The binder covers a mostly helical face of an MPN domain-containing protein from Methylococcaceae. A stripe of leucines and isoleucines runs along one of the target's helices and ends at a tyrosine, beside a second helix and several loops bearing polar and charged side chains. The binder, a 91-residue minibinder, lays its first and third helices across this surface.

Target sequence: MTALTADQIATIDSAIAILGGLYKKQDLFATAPDRVKQFCQVQAAHLEHEVFGVLLLDNQHQLIESVILFRGSLAEASVYPREVVKEVLSVNAGACIFFHNHPSNLTKPSDADRRITTRLIDALALIEVRVLDHLIVTCHGAYSFAEHGLI

Starting design: PSPKERKKKRKKRREEIKKEAKKVFDYILKVLKELLEKLEAEVEDEEGKKLLAEMKELYDEIKALVEDPDNDGVEAYLKLVRFRMVLKKLQ

The two are predicted to dock like this:
């Protein structure tokens, strides 16, 4: 039974959208790893379905652009390396950070997460673009591949 | 712009975001409180009461974070997202 007021729920959803938009405007800097994690959480932690995205960085690791590449359950073939390469080249990025969310709120990477990450690292190495990290985000926290030695 | 000027601009932007976010949080906290009072009157089952207790804890945490002058509100926002996720389980 869901007799809750639609107006109050709509107001909460509006506040989440407004606050998310405000916090997306904060600068992302590589000198504060916790801020990168929180930035990725702001991008995707609220989503009810999986998305896979990329932070496109310049050679000083400053954010150029954040892009959602894929929406849906992640498998090794879900994200085409050619699409990532296109995004990287379109802004002349020198490095990137991948992120995706787990709606389950469990942060541990799946085998598919690990395989797609390796595949994309290999592809970007050919054009001399470094993958600095892959962050799995939930509203509770984030898992860093780099901190766990997977990159 | 010099490194010092860029740092000053980022600090000013962060304070502006914090001020604007505070306005939204102050409003939404009132809405959350009204919603919790309504749910407390309507929710009778033990599972629902458990979810409501979690939502009340999140409300208190959000309020404390918003009132903390050293906090920029990002964690409060993430807890608001969690509040909304728990609310969906009641729907």
């Amino acid at each position: 039974m869901t007799a809750l007021t639609a107006d109050q729920i709509a107001t909460i959803d509006s506040a989440i959208a407004i606050l998310g938009g405000l916090y997306k405007k904060q600068d992302l800097f590589a000198t504060a790893p916790d801020r990168v994690k929180q930035f990725c959480q702001v991008q995707a932690a609220h989503l009810e379905h999986e998305v896979f995205g990329v932070l496109l960085l310049d050679n000083q690791h400053q954010l150029i652009e954040s892009v959602i590449l894929f929406r849906g359950s992640l498998a090794e073939a879900s994200v085409y390396p050619r699409e990532v390469v296109k995004e990287v080249l379109s802004v002349n990025a020198g490095a990137c950070i991948f992120f995706h969310n787990h709606p389950s709120n469990l942060t541990k990477p799946s085998d598919a997460d690990r395989r797609i990450t390796t595949r994309l690292i290999d592809a970007l190495a050919l054009i001399e673009v470094r993958v600095l990290d892959h962050l799995i985000v939930t509203c509770h926290g984030a898992y860093s591949f780099a901190e766990h030695g997977l990159i | 712009p010099s490194p010092k000027e860029r740092k000053k601009k980022r600090k000013k932007r962060r304070e502006e975001i914090k001020k604007e976010a505070k306005k939204v949080f102050d409003y939404i906290l009132k809405v959350l409180k009204e919603l919790l009072e309504k749910l407390e009157a309507e929710v009778e089952d033990e599972e629902g009461k458990k979810l409501l207790a979690e939502m009340k804890e999140l409300y208190d945490e959000i309020k404390a974070l918003v009132e903390d002058p050293d906090n920029d509100g990002v964690e409060a926002y993430l807890k608001l997202v969690r509040f909304r996720m728990v609310l969906k389980k009641l729907q």

All the structures and binding outcomes here are computed; none has been measured. Each step modifies the best design so far and is compared with it.

## Step 1: L78Q and Q91E

In the binder's third helix, L78 rests against target Q41, while Q91, at the end of the chain, touches target I9. Changing both brings a predicted loss. Q78 only grazes the target's Q41 and V42, although E91 keeps I9 and adds M1. Losing the leucine's nonpolar contact may be the cost, but the two changes cannot be separated. Neither is kept.

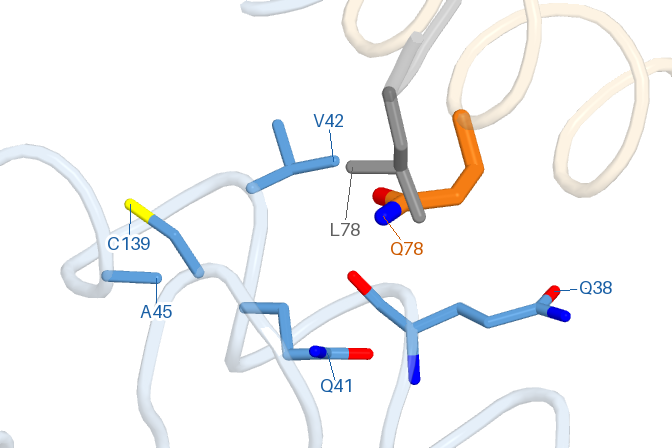
L78Q near target Q38, Q41 and V42, with the old side chain in gray, the new one in orange and target residues in blue. Here and below, any dashes link polar atoms that lie close in one sampled model; the text goes by what most predictions agree on, which may be fewer bonds.

## Step 2: Y27L and L80K

Binder Y27 lies against target T11, and binder L80 against target I16. This pair is predicted to be severely damaging and is dropped. The model no longer places the binder with confidence, so there are no new contacts to read. A charged lysine facing the hydrophobic stripe is a plausible cause, though losing the tyrosine may contribute.

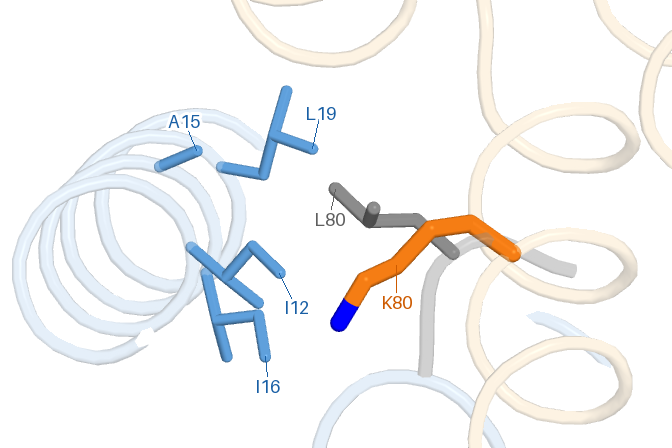
L80K beside target I12, A15, I16 and L19.

## Step 3: I28V, V31F and L35F

These positions line the first helix: I28 touches the target's T11, I12 and A15, V31 its Q8 and T11, and L35 its Q8. The variant ranks about the same and is not adopted. Both phenylalanines reach target I12, and F35 also reaches L4, while the smaller V28 retains only A15. Added and lost contacts may offset each other.

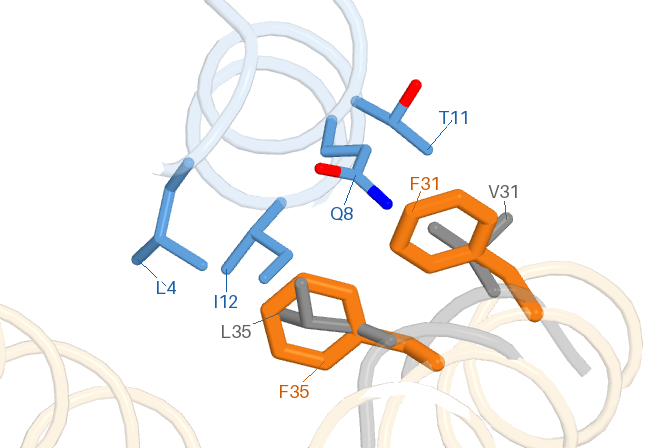
V31F and L35F with target L4, Q8, T11 and I12.

## Step 4: L78R

Binder L78, which contacts target Q41, now changes on its own. Arginine is predicted to be harmful, so leucine stays. The binder shifts, leaving R78 faintly touching the target's T31 and Q60, and the salt bridge from binder D72 to target R35 disappears. A long, charged side chain seems a poor fit for the original site.

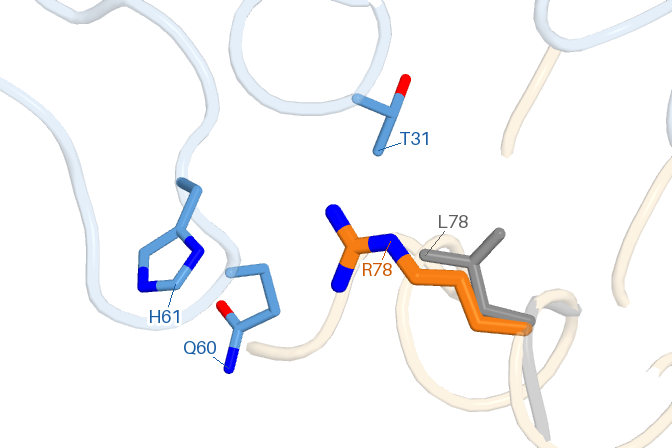
L78R near target T31, Q60 and H61, with the old binder laid onto the new pose.

## Step 5: F83P

Binder F83 just brushes target I12. Proline is predicted to be tolerated, but offers no gain and is left behind. It makes no lasting target contact, and the binder's neighboring R84 and M85 lose some packing. Proline lacks the backbone hydrogen that helices rely on, so it may disturb this turn, though not enough to alter the ranking.

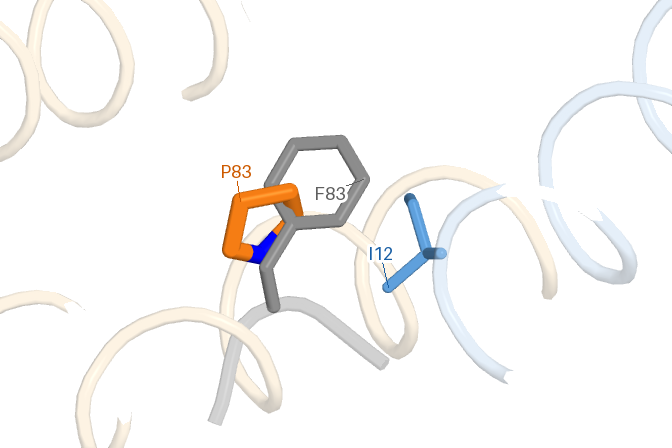
F83P beside target I12.

## Step 6: E34P

In the first helix, E34 makes only glancing contact with target Q8. The proline variant ranks better and becomes the best design so far. P34 has no consistent contact with the target. Far along the helix, binder R13 trades a backbone hydrogen bond with target K25 for contact with D27, and binder R14 engages target D27 and L28. Proline might subtly redirect the helix, but the local contacts do not explain the result.

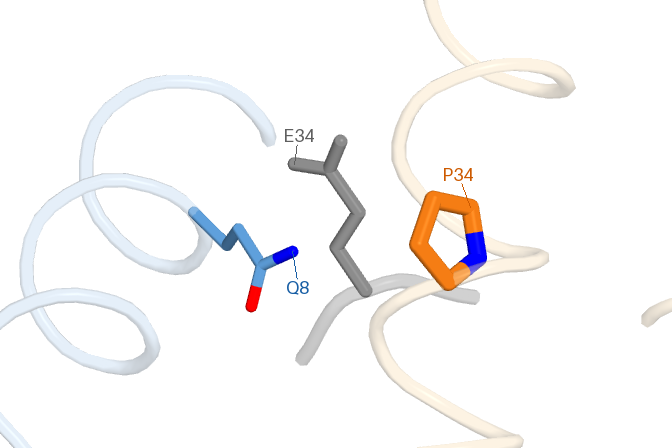
E34P near target Q8.

## Step 7: V74L, E75G and K88R

Binder V74 sits against the target's Y23 and Q38, E75 skims its Q38, and K88 forms a salt bridge with its E48. Together the changes give a predicted loss and are discarded. L74 and R88 keep the same partners, G75 has no steady contact, and binder R14 loses its hold on the target. Glycine's flexibility may weaken the start of the third helix, though this step does not isolate it.

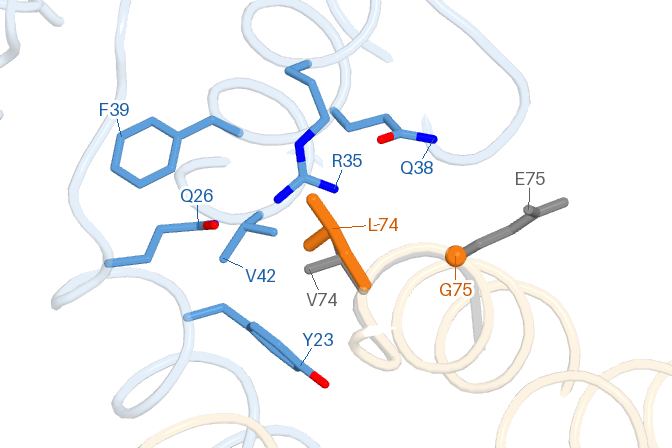
V74L and E75G with target Y23, R35, Q38 and F39.

## Step 8: V74L, Y77A and K88R

V74 and K88 start from the same contacts as in step 7. The third position, binder Y77, spreads over the target's I16, L19, G20, Y23 and V42. The result is a large predicted gain, and all three changes carry forward.

A77 touches only target L19 and V42. L74 now contacts target R35 and F39 as well as Y23 and Q38, and its backbone hydrogen-bonds to Y23. Binder R88 and R82 gain hydrogen bonds to the target backbone at H46 and C139, respectively. Removing the bulky tyrosine probably lets the helix settle closer. The contrast with step 7 points toward Y77A, but this variant also retains E75, and the alanine may need the leucine beside it.

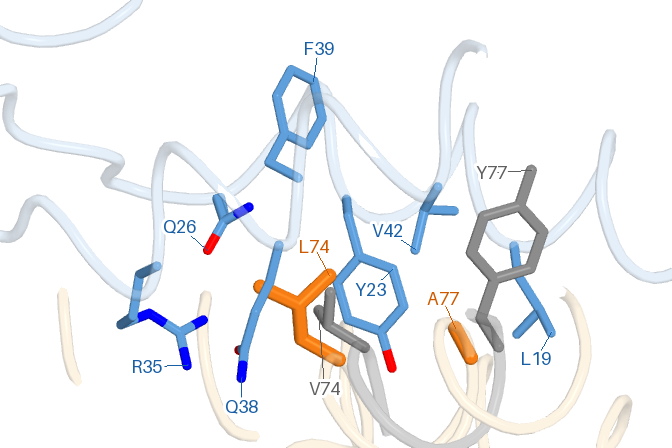
V74L and Y77A with target L19, Y23, R35, Q38, F39 and V42.

## Step 9: F83Y

Binder F83 still sits at the edge of target I12. Adding a hydroxyl is predicted to be harmless, with no advantage, so phenylalanine remains. Y83 makes fuller contact with I12. Since proline was also tolerated, this position appears to contribute little.

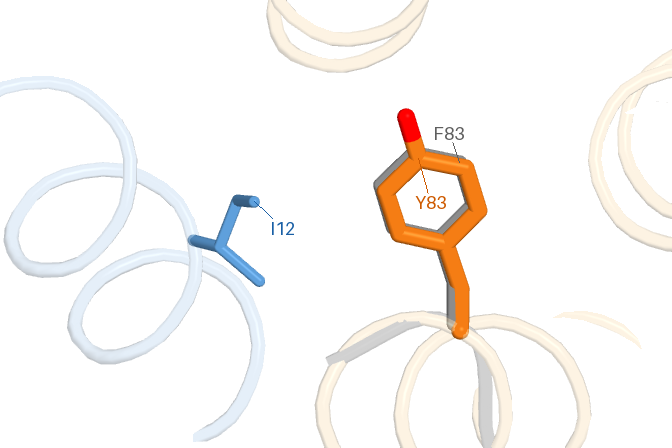
F83Y beside target I12.

## Step 10: E20V

Binder E20 leans on target L22. With valine, the design ranks about level, and the change is not retained. V20 touches the same leucine, suggesting that glutamate's carbon stem already supplies what this contact needs.

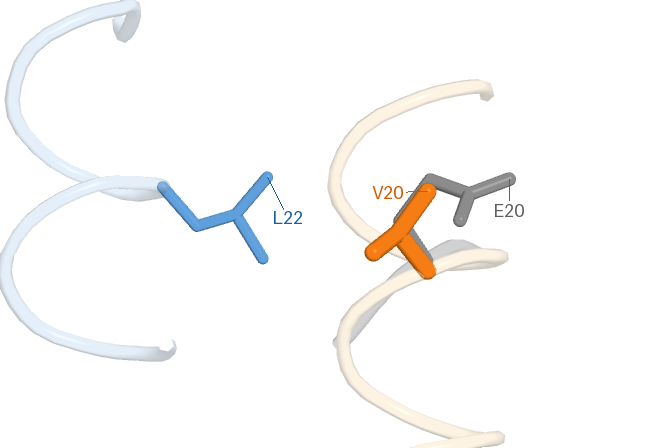
E20V beside target L22.

## Step 11: L78V and R88K

Binder L78 now contacts the target's Q38 and Q41, while R88 pairs with its E48 and hydrogen-bonds to the H46 backbone. These changes are predicted to be advantageous, giving a new best design so far. V78 keeps both glutamines. The restored K88 gives up the hydrogen bond, but keeps the salt bridge and touches target I9. Binder V81 and F83 pick up packing against target C139 and I12, respectively. A compact valine may seat the helix more comfortably, though either change could be responsible.

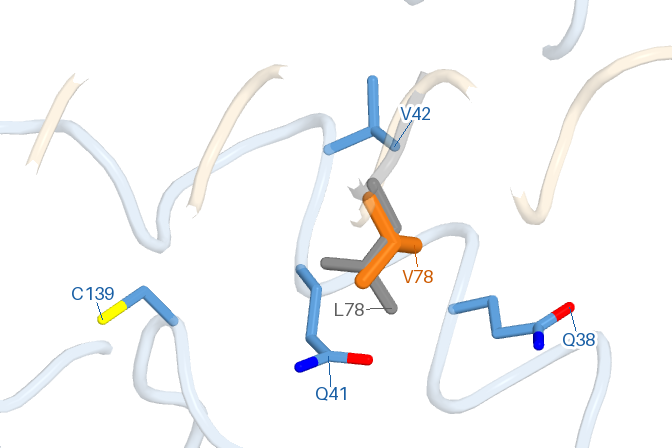
L78V with target Q38, Q41, V42 and C139.

## Step 12: R10Q and V81Y

Binder R10 forms a salt bridge with target D27, and V81 nestles among the target's I16, A45, H46 and C139. The variant ranks far worse and is set aside. Q10 still touches D27 but cannot pair charges with it. Y81 hydrogen-bonds to the target backbone at I16 and V42, yet loses A45 and C139, while binder A77 and L80 each lose a contact. The ring may be too large for this hollow, and the missing salt bridge could add to the cost.

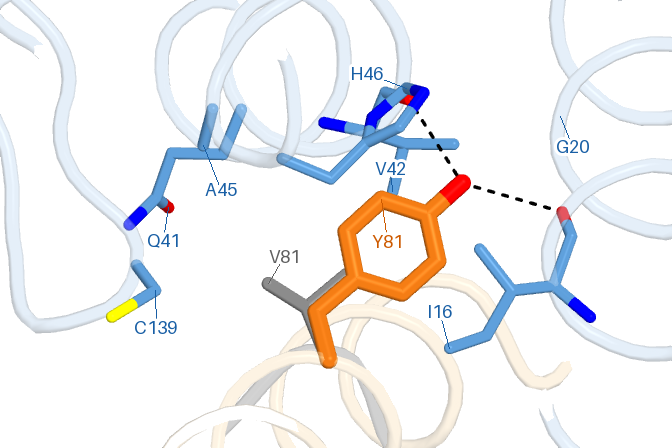
V81Y among target I16, V42, A45, H46 and C139.

## Step 13: A21V, D72I and R84K

Binder A21 lightly touches the target's L19, L22 and Y23. D72 makes a salt bridge with target R35 and a backbone hydrogen bond to Y23. R84 pairs with both target D13 and E48 while lying against I12 and I16. The combination is predicted to be damaging and goes no further. V21 packs more fully, but I72 loses both polar links and K84 keeps only the D13 salt bridge. Those losses probably outweigh the added packing.

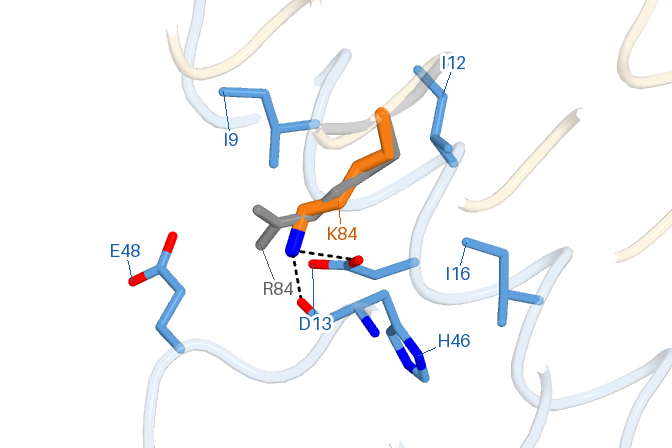
R84K with target I9, I12, D13, I16, H46 and E48.

## Step 14: L74V and V78F

Binder L74 touches the target's Y23, R35 and Q38, with a backbone hydrogen bond to Y23, and V78 meets its Q38 and Q41. A large predicted loss follows, so both residues stay as they were. V74 keeps the packing partners but loses the hydrogen bond. F78 swaps target Q38 for C139, and binder R84 and M85 lose packing farther along. The ring may prop the helix away, although the shorter side chain at 74 could matter too.

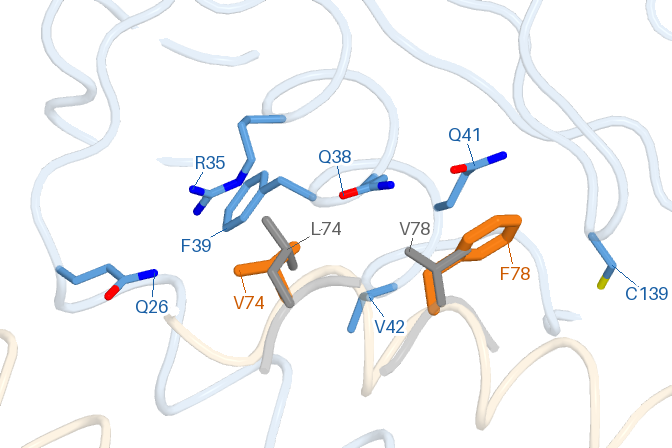
L74V and V78F with target R35, Q38, Q41 and C139.

## Step 15: V31G, V78I and K88H

Binder V31 contacts target T11, V78 meets target Q38 and Q41, and K88 touches target I9 while pairing with E48. This version ranks worse and is passed over. I78 adds target V42, but G31 barely reaches the target and H88 loses the salt bridge. Glycine favors helices poorly, and histidine is shorter than lysine and usually uncharged, so the isoleucine need not be at fault.

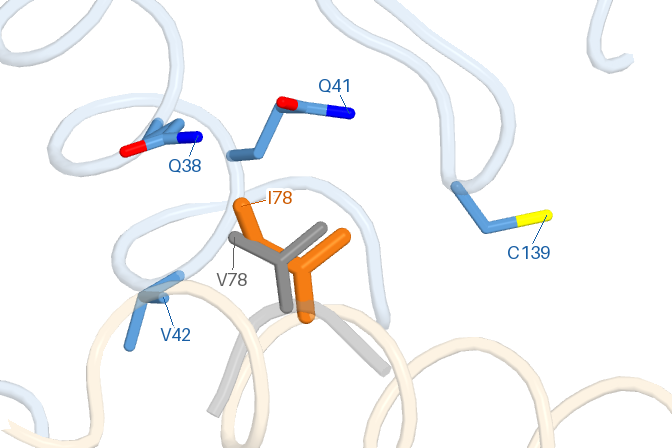
V78I with target Q38, Q41, V42 and C139.

## Step 16: L32Q

Binder L32 rests on target I12. Glutamine is predicted to be tolerated, without a gain, and is not taken up. Q32 has no stable target contact. Binder I28, L80 and R84 also touch I12 in the parent design, which may make the leucine dispensable.

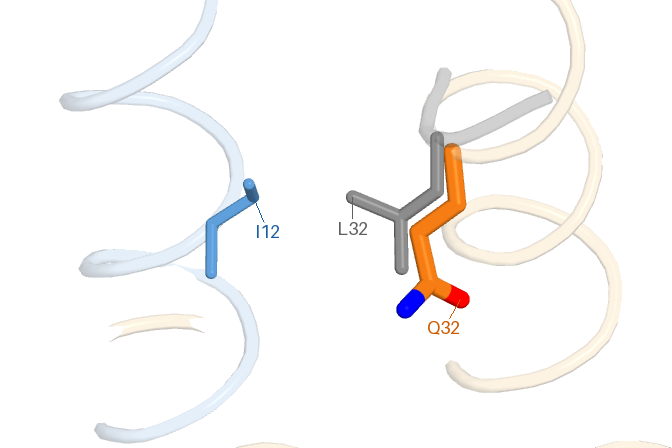
L32Q beside target I12.

## What this target wants

The best design overall comes from step 11. It carries E34P, V74L, Y77A and L78V, ranks far better than the start, and has a confidently predicted interface.

Final design: PSPKERKKKRKKRREEIKKEAKKVFDYILKVLKPLLEKLEAEVEDEEGKKLLAEMKELYDEIKALVEDPDNDGLEAAVKLVRFRMVLKKLQ

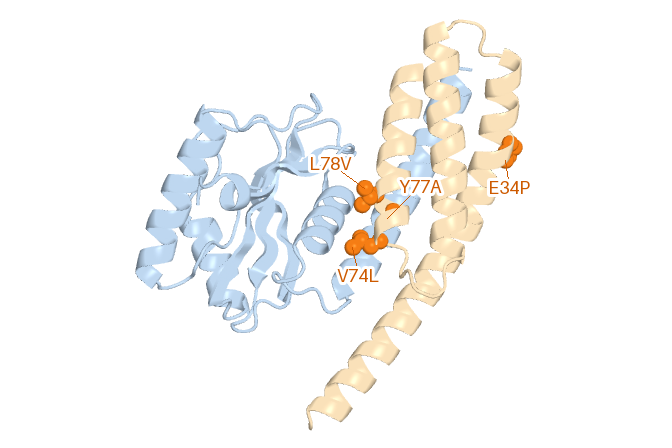
The final complex, with the target in pale blue, the binder in pale orange and side chains that differ from the start as orange spheres.

The predictions favor nonpolar cover for the target's stripe from I12 to Y23, supplied by binder I17, V24, F25, I28 and L80. Along the third helix, they favor leucine at 74 against target Y23 and Q38, followed by compact side chains: alanine at 77 and valine at 78 and 81, facing the target's Q41, V42 and H46. Around these, the preferred design pairs binder R10 and R13 with target D27, binder D72 with target R35, binder R84 with target D13 and E48, and binder K88 with target E48.

Binder positions 20, 32 and 83 appear forgiving, and proline at 34 is favored for unclear reasons. The clearest thing to avoid is arginine at 78. With less certainty, because these changes came in groups, the predictions also discourage lysine at 80, aromatic rings at 77, 78 and 81, glycine within the contacting helices, and giving up salt bridges.